# Editing a minibinder against ribosome-binding factor A

Ribosome-binding factor A is a bacterial protein that helps the small ribosomal subunit mature.

Target sequence: MSQLRIEKVQELMKQEISQIILQELKDPRIGFVTVTKVEMTGDLREAKIFVSIMGKDEALKDTLQGLKSSLGFIRREIGKRIRLRFTPEISFALDDSLAYSSHIQELLIGLNRNDKTEE

Starting minibinder, 66 residues: GPFKMNAKDRKIALASLKRAIRKAKKKGPEGSEEIKELVEYGVYLLSQGSENKEKIEKEIIRFVRQ

Folding the sequences together gives this model.
Amino acid sequence: MSQLRIEKVQELMKQEISQIILQELKDPRIGFVTVTKVEMTGDLREAKIFVSIMGKDEALKDTLQGLKSSLGFIRREIGKRIRLRFTPEISFALDDSLAYSSHIQELLIGLNRNDKTEE
Amino acid sequence: GPFKMNAKDRKIALASLKRAIRKAKKKGPEGSEEIKELVEYGVYLLSQGSENKEKIEKEIIRFVRQ
Repeated sequence: MSQLRIEKVQELMKQEISQIILQELKDPRIGFVTVTKVEMTGDLREAKIFVSIMGKDEALKDTLQGLKSSLGFIRREIGKRIRLRFTPEISFALDDSLAYSSHIQELLIGLNRNDKTEE
Repeated sequence: GPFKMNAKDRKIALASLKRAIRKAKKKGPEGSEEIKELVEYGVYLLSQGSENKEKIEKEIIRFVRQ
């Protein structure tokens, strides 16, 4: 029951966030973005929004910056659209399970190399 | 398992792709490489979990040519 409830909320969140990004965000930095899944904590207080983003290094960074700057707006819209005990805190993450062509993988490797080098 | 896009996800993603293609078209010739990337990536993404990749590709190409 609790796990099934979580899965239903995750799917609803995915649908609503996808609509918000498509229809409500006006930030010109946001390019082609697809929400691929939502992972939530068991208490439904935190949600990680996995996205697939098309673009070269600069366009990818611009889209991520536009999405991050929109977190407050997106969270507020979720609170209006989904009846939850608490509106969850949200964050974005890249969905690397969708790496496909060699040029997309090259962009992903560059971003991951910078992260791994800092560690 | 591999990512599969359900029909509702696909409808929303297609709308988003069409919006991105329209924006790239407004750049004139400077947007043509971006349109190629959008088509390639869009066909790959929208085909996940679909048995009709050719239909999806034809729809996207038809939209590009409008």

The site spans a helix running through target E11, K14, Q15 and L22, a loop carrying G31 and F32, and strands bearing T34, T36 and S52, with M54, L98 and Y100 nearby. The binder meets it with an N-terminal loop and two helices.

Every structure and binding outcome here is predicted, and none is measured. Each mutant is compared with the parent, the best design up to that point. All edits are to the binder.

## S16N

With S16N in helix 1, the mutant is less likely to bind, by the model. Serine rests against target F32. Asparagine keeps that contact, reaches target L22 and hydrogen bonds to the backbone of target V33. These added contacts don't explain the setback, though the larger amide may be awkward to bury between greasy side chains.

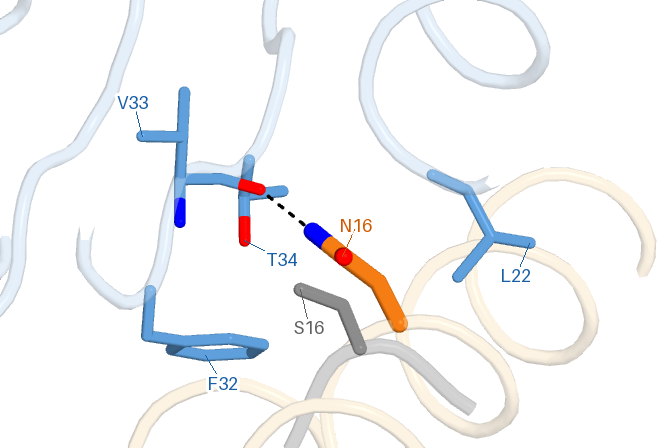
S16N beside target L22, F32, V33 and T34, with the old side chain in gray, the new one in orange and target residues in blue. Here and below, any dashes link polar atoms that lie close in one sampled model; a bond that most other predictions lack is treated as absent in the text.

## K8R and R19P

Together, K8R and R19P make predicted binding far less likely. In the parent, binder K8 hydrogen bonds to target Q15, and binder R19 to the backbone of target L22. The mutant has no reliable placement on the target. Proline is the natural suspect, since it disrupts helices and cannot donate a hydrogen bond, but neither edit is tested alone.

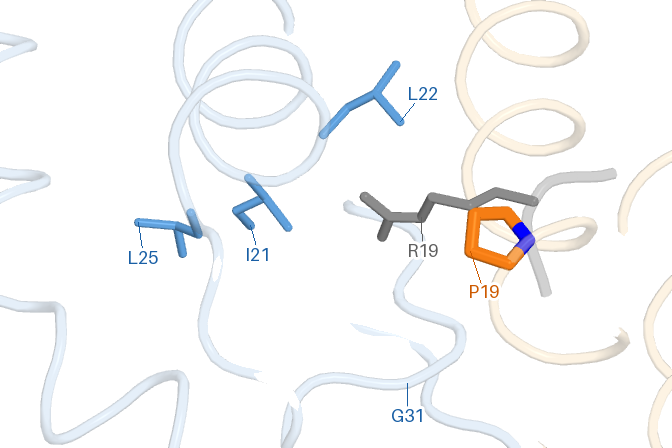
R19P near target I21, L22, L25 and G31.

## A20Q

The model finds A20Q more likely to bind. Alanine, in helix 1, only grazes target F32. Glutamine is long enough to lie against target G31 and F32, and it hydrogen bonds to the G31 backbone. Glycine has no side chain to shield its backbone, which probably makes it a good partner for an amide. This mutant becomes the parent.

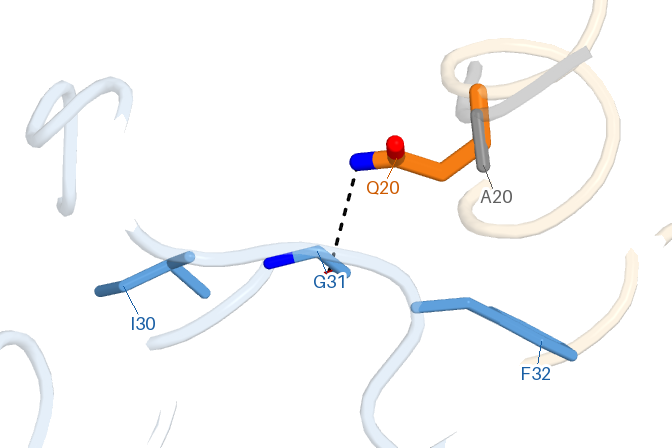
A20Q alongside target I30, G31 and F32.

## M5H and L45T

Combining M5H with L45T sharply lowers the modelled chance of binding, and the complex becomes uncertain. Binder M5, in the loop, hardly meets target T34, whereas L45 in helix 2 sits against target F32 and T34. A smaller, more polar threonine may cover that patch poorly, although the histidine could share the blame.

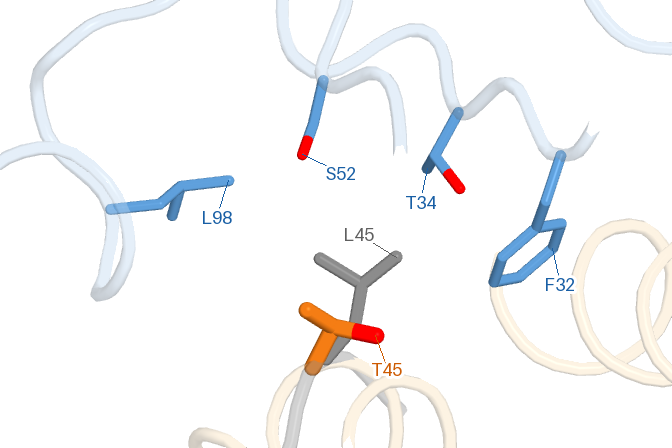
L45T overlaid on the parent's pose, near target F32, T34, S52 and L98.

## F3L and L17K

The F3L, L17K mutant is much less likely to bind, by the model, which cannot place it with confidence. The parent's F3 lies on target T36 and L98, and its L17 on target F32. Leucine offers less surface than phenylalanine, while lysine brings a charge to a hydrophobic contact. Either could be costly.

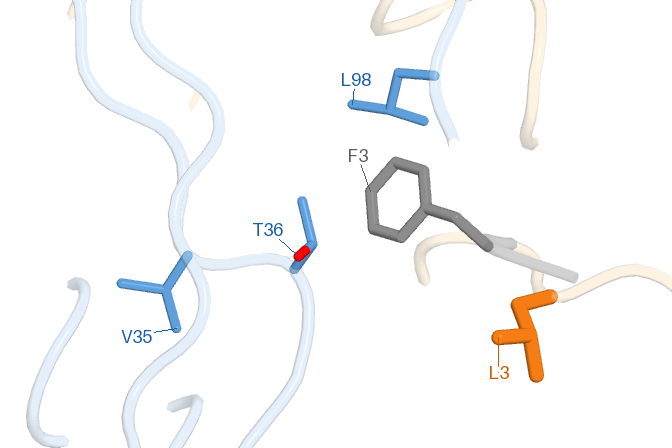
F3L overlaid on the parent's pose, near target V35, T36 and L98.

## D9E

D9E, in helix 1, reduces the predicted likelihood of binding. Both acids form a salt bridge with target K14 and sit near the like charge of target E11. The longer glutamate also leans on target K14 and Q15, and other contacts shift. Binder F3, K4 and I12 find new ones, but I12 leaves target S18, S16 leaves target F32, and Q20 loses its bond to target G31. The extra length seems to nudge the helix out of position.

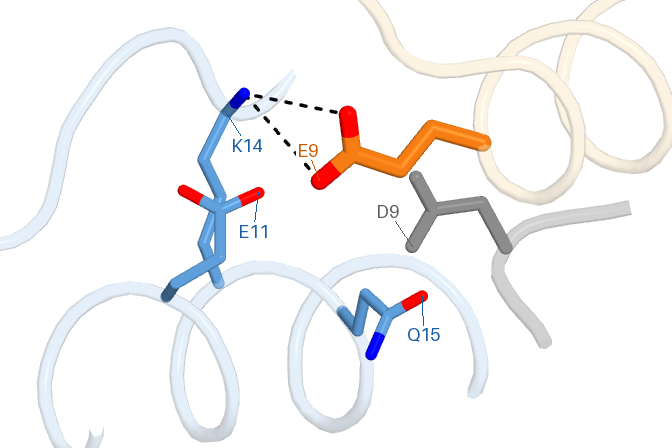
D9E among target E11, K14 and Q15.

## S16N on the A20Q parent

Here S16N gives a mutant the model considers less likely to bind. Asparagine again adds target L22 and the V33 backbone to serine's contact with F32. Meanwhile, binder Q20 lets go of target G31, and binder I12 of target Q19. Making room for the amide may disturb its neighbors along the helix.

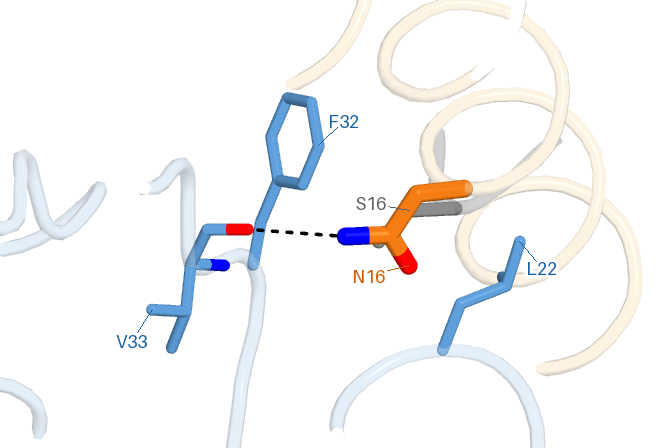
S16N next to target L22, F32 and V33.

## K26A

K26A leaves the modelled chance of binding about the same. Neither lysine nor alanine makes a consistent target contact from this part of helix 1, so the interface has little to gain or lose. The parent keeps its lysine.

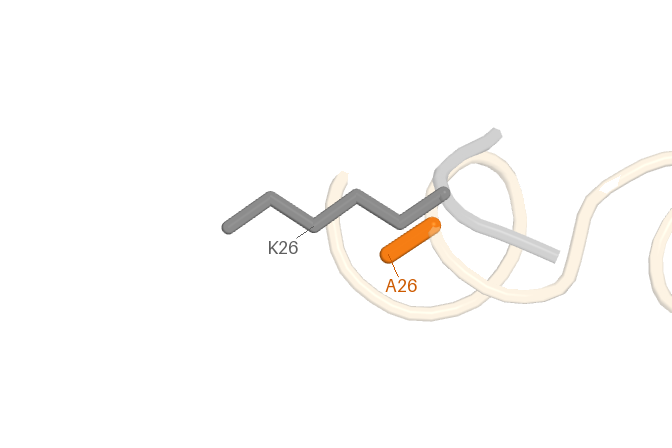
K26A, with no target residue close enough to draw.

## A15D and L38R

Binding is predicted to be far less likely with A15D and L38R, and no dependable pose emerges. Binder A15 just brushes target L22, while L38 in helix 2 nestles against target F32 and M54. Both edits put charge beside nonpolar side chains, where shedding water is expensive. Their separate effects are unknown.

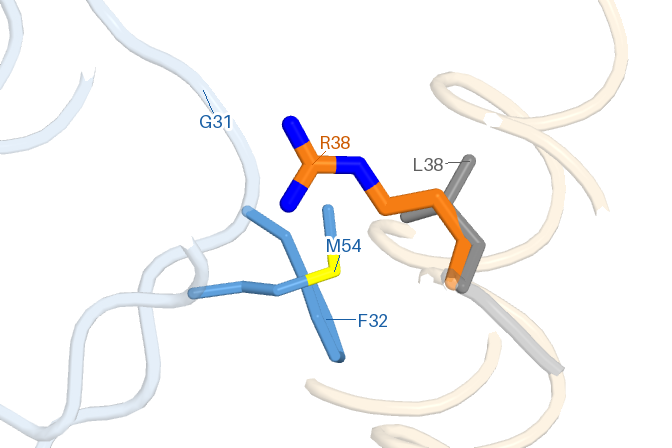
L38R overlaid on the parent's pose, near target G31, F32 and M54.

## N6Y and L38W

Pairing N6Y with L38W makes the design much less likely to bind, by the model. The parent uses N6 to hydrogen bond to target E11 and L38 to cover target F32 and M54. With the mutant's position unresolved, we can only infer that tryptophan is too bulky, that tyrosine cannot replace the short amide, or both.

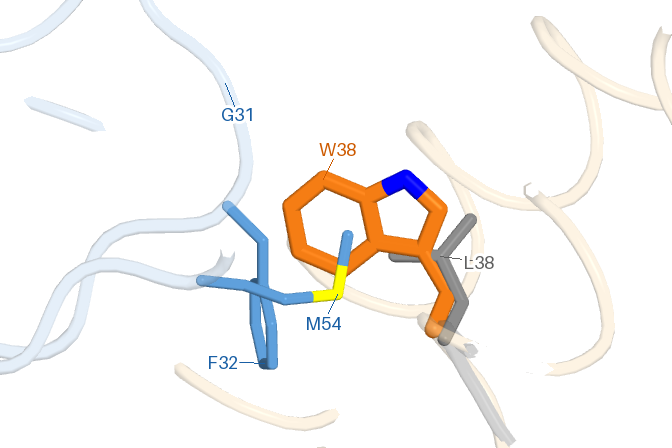
L38W overlaid on the parent's pose, near target G31, F32 and M54.

## Y41I

On its own, Y41I causes a steep fall in the predicted chance of binding. This helix 2 tyrosine does two jobs: its ring lies against target F32 and M54, and it hydrogen bonds to target S52. Isoleucine has neither the flat ring nor the hydroxyl, and the model no longer settles on a pose. Hydrophobicity alone appears insufficient here.

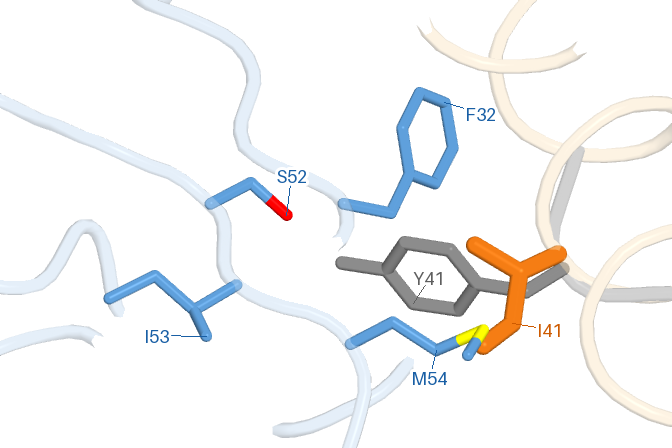
Y41I overlaid on the parent's pose, near target F32, S52, I53 and M54.

## A15F

By the model, A15F is far less likely to bind. Alanine makes only glancing contact with target L22, so a ring might seem a way to fill the gap, yet the mutant cannot be reliably docked. Since aspartate here also belongs to a mutant that fares badly, the position may simply have room for very little.

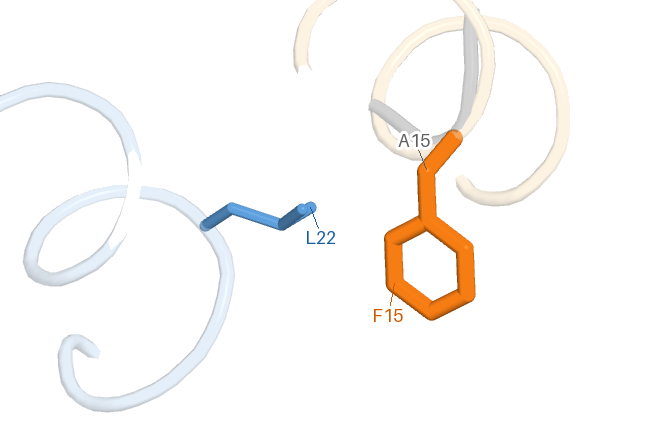
A15F overlaid on the parent's pose, beside target L22.

## K23W

Putting K23W into helix 1 makes modelled binding less likely. Lysine skims target P28 and I30, and tryptophan skims only I30. The big ring finds no real packing to offset its exposed greasy surface, though such faint contacts explain little of the result.

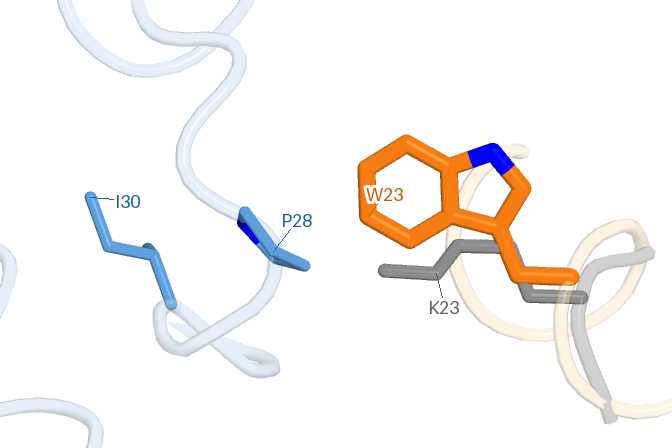
K23W near target P28 and I30.

## N6S

The loop edit N6S yields a mutant predicted to be less likely to bind. Asparagine hydrogen bonds to target E11, while the shorter serine has no lasting target contact. Binder Y41 and Y44 pick up contacts with target Y100, but these apparently don't make up for the lost bond.

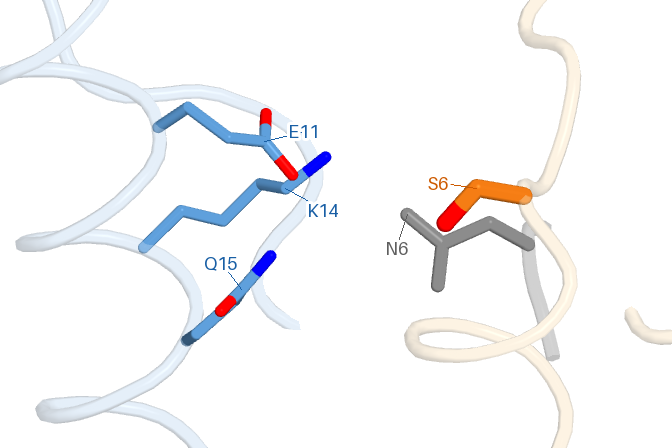
N6S near target E11, K14 and Q15.

## A13L and L17V

A13L with L17V leaves the design far less likely to bind, by the model, and its pose in doubt. In the parent's helix 1, A13 lightly touches target F32 and T34, and L17 rests on F32. Leucine could crowd the first spot, while valine shortens the reach of the second and is a poorer helix former.

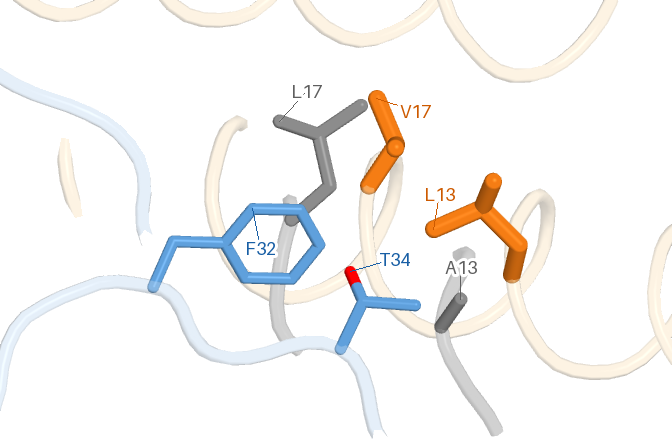
A13L and L17V beside target F32 and T34.

## A13L and L17I

When A13L is paired with L17I, the predicted chance of binding also drops heavily, again without a trustworthy pose. Isoleucine matches leucine's size, so lost bulk against target F32 cannot explain both mutants. The shared A13L is suspect, but valine and isoleucine both branch close to the backbone, which may also fit badly.

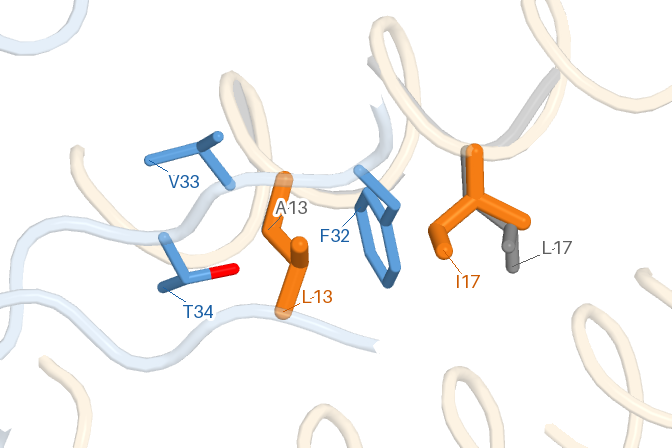
A13L and L17I overlaid on the parent's pose, near target F32, V33 and T34.

## E37M and L38Y

The model rates the E37M, L38Y mutant much less likely to bind and is unsure where it sits. Binder E37 and L38 both lie against target M54, with L38 also on target F32. Arginine, tryptophan and tyrosine at position 38 all outsize leucine, which suggests a tight space, but each arrives with a second edit.

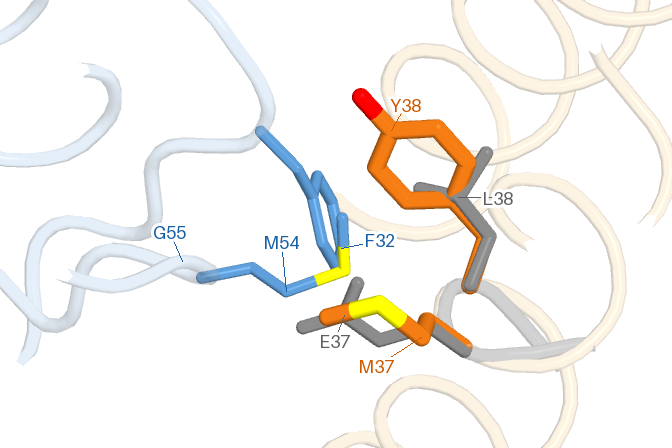
L38Y and E37M overlaid on the parent's pose, near target F32, M54 and G55.

## R19K and L45I

With R19K and L45I, the design is more likely to bind, by the model. Lysine keeps arginine's hydrogen bond to the backbone of target L22, without its close approach to the positive charge of target K26. Isoleucine holds target F32 and T34 and adds L98. Nearby, binder Y44 gains target L98, and both Y41 and Y44 gain target Y100. Less repulsion, fuller packing or both could be responsible. The two edits pass into the new parent.

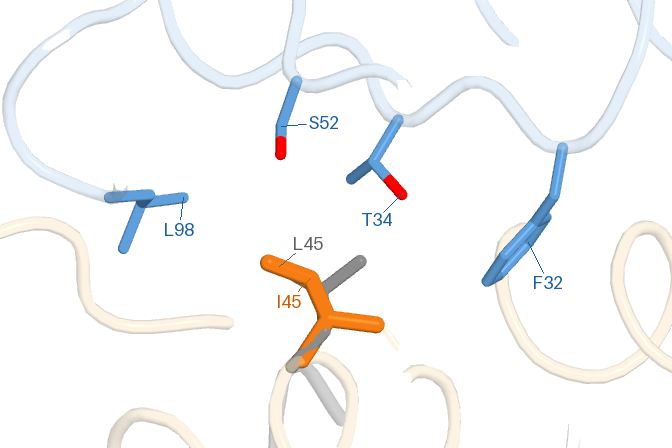
L45I among target F32, T34, S52 and L98.

## S16N on the A20Q, R19K, L45I parent

In this setting, S16N lowers the predicted likelihood of binding. Asparagine keeps target F32 and adds L22 and the bond to the V33 backbone, as before. However, binder Y41 and Y44 lose target Y100, and binder K19 comes close to target K26. Across all three parents, the larger side chain seems to cost more in fit than its hydrogen bond returns.

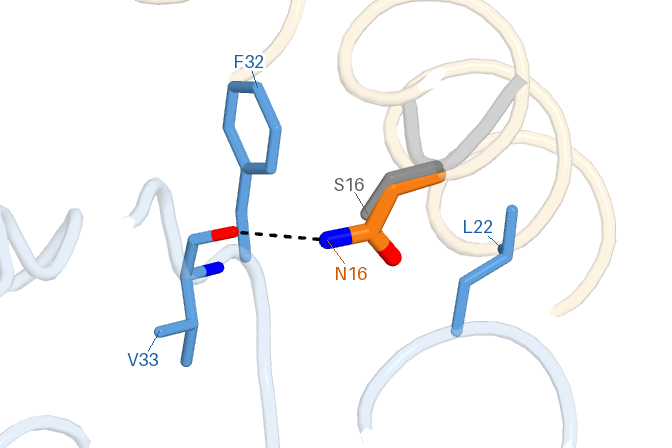
S16N beside target L22, F32 and V33.

## The resulting design

The best design carries R19K, A20Q and L45I. By the model, it is far more likely to bind than the starting design, and its interface is predicted with confidence.

Final sequence: GPFKMNAKDRKIALASLKKQIRKAKKKGPEGSEEIKELVEYGVYILSQGSENKEKIEKEIIRFVRQ

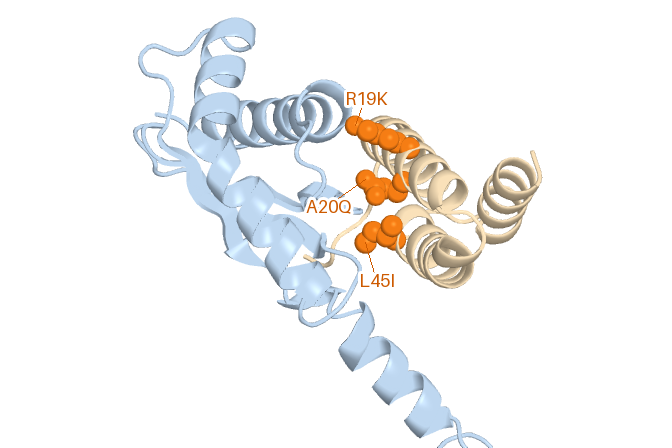
The whole final complex, with the target in pale blue, the binder in pale orange and side chains that differ from the start as orange spheres.

## What this target wants

The predictions favor a close wrap around target F32, formed by binder S16, L17, Q20, L38, Y41 and I45. Position 41 prefers tyrosine, which offers both a ring and a bond to target S52, and position 16 prefers serine to asparagine. Medium-sized aliphatic side chains appear to suit 17, 38 and 45, though that evidence comes from paired edits. Binder F3, Y44 and I45 extend the packing to target L98, with Y41 and Y44 on Y100.

Around this core, the model favors polar side chains of the right length. These are asparagine at binder position 6 for target E11, aspartate at 9 for target K14, a donor such as lysine at 19 for the target's L22 backbone, and glutamine at 20 for its G31 backbone.

The predictions argue against bulk at binder positions 15 and 23, and probably at 13 and 38. More tentatively, they disfavor charge against the hydrophobic patch and proline within helix 1. An added hydrogen bond is best judged by what happens to the rest of the interface.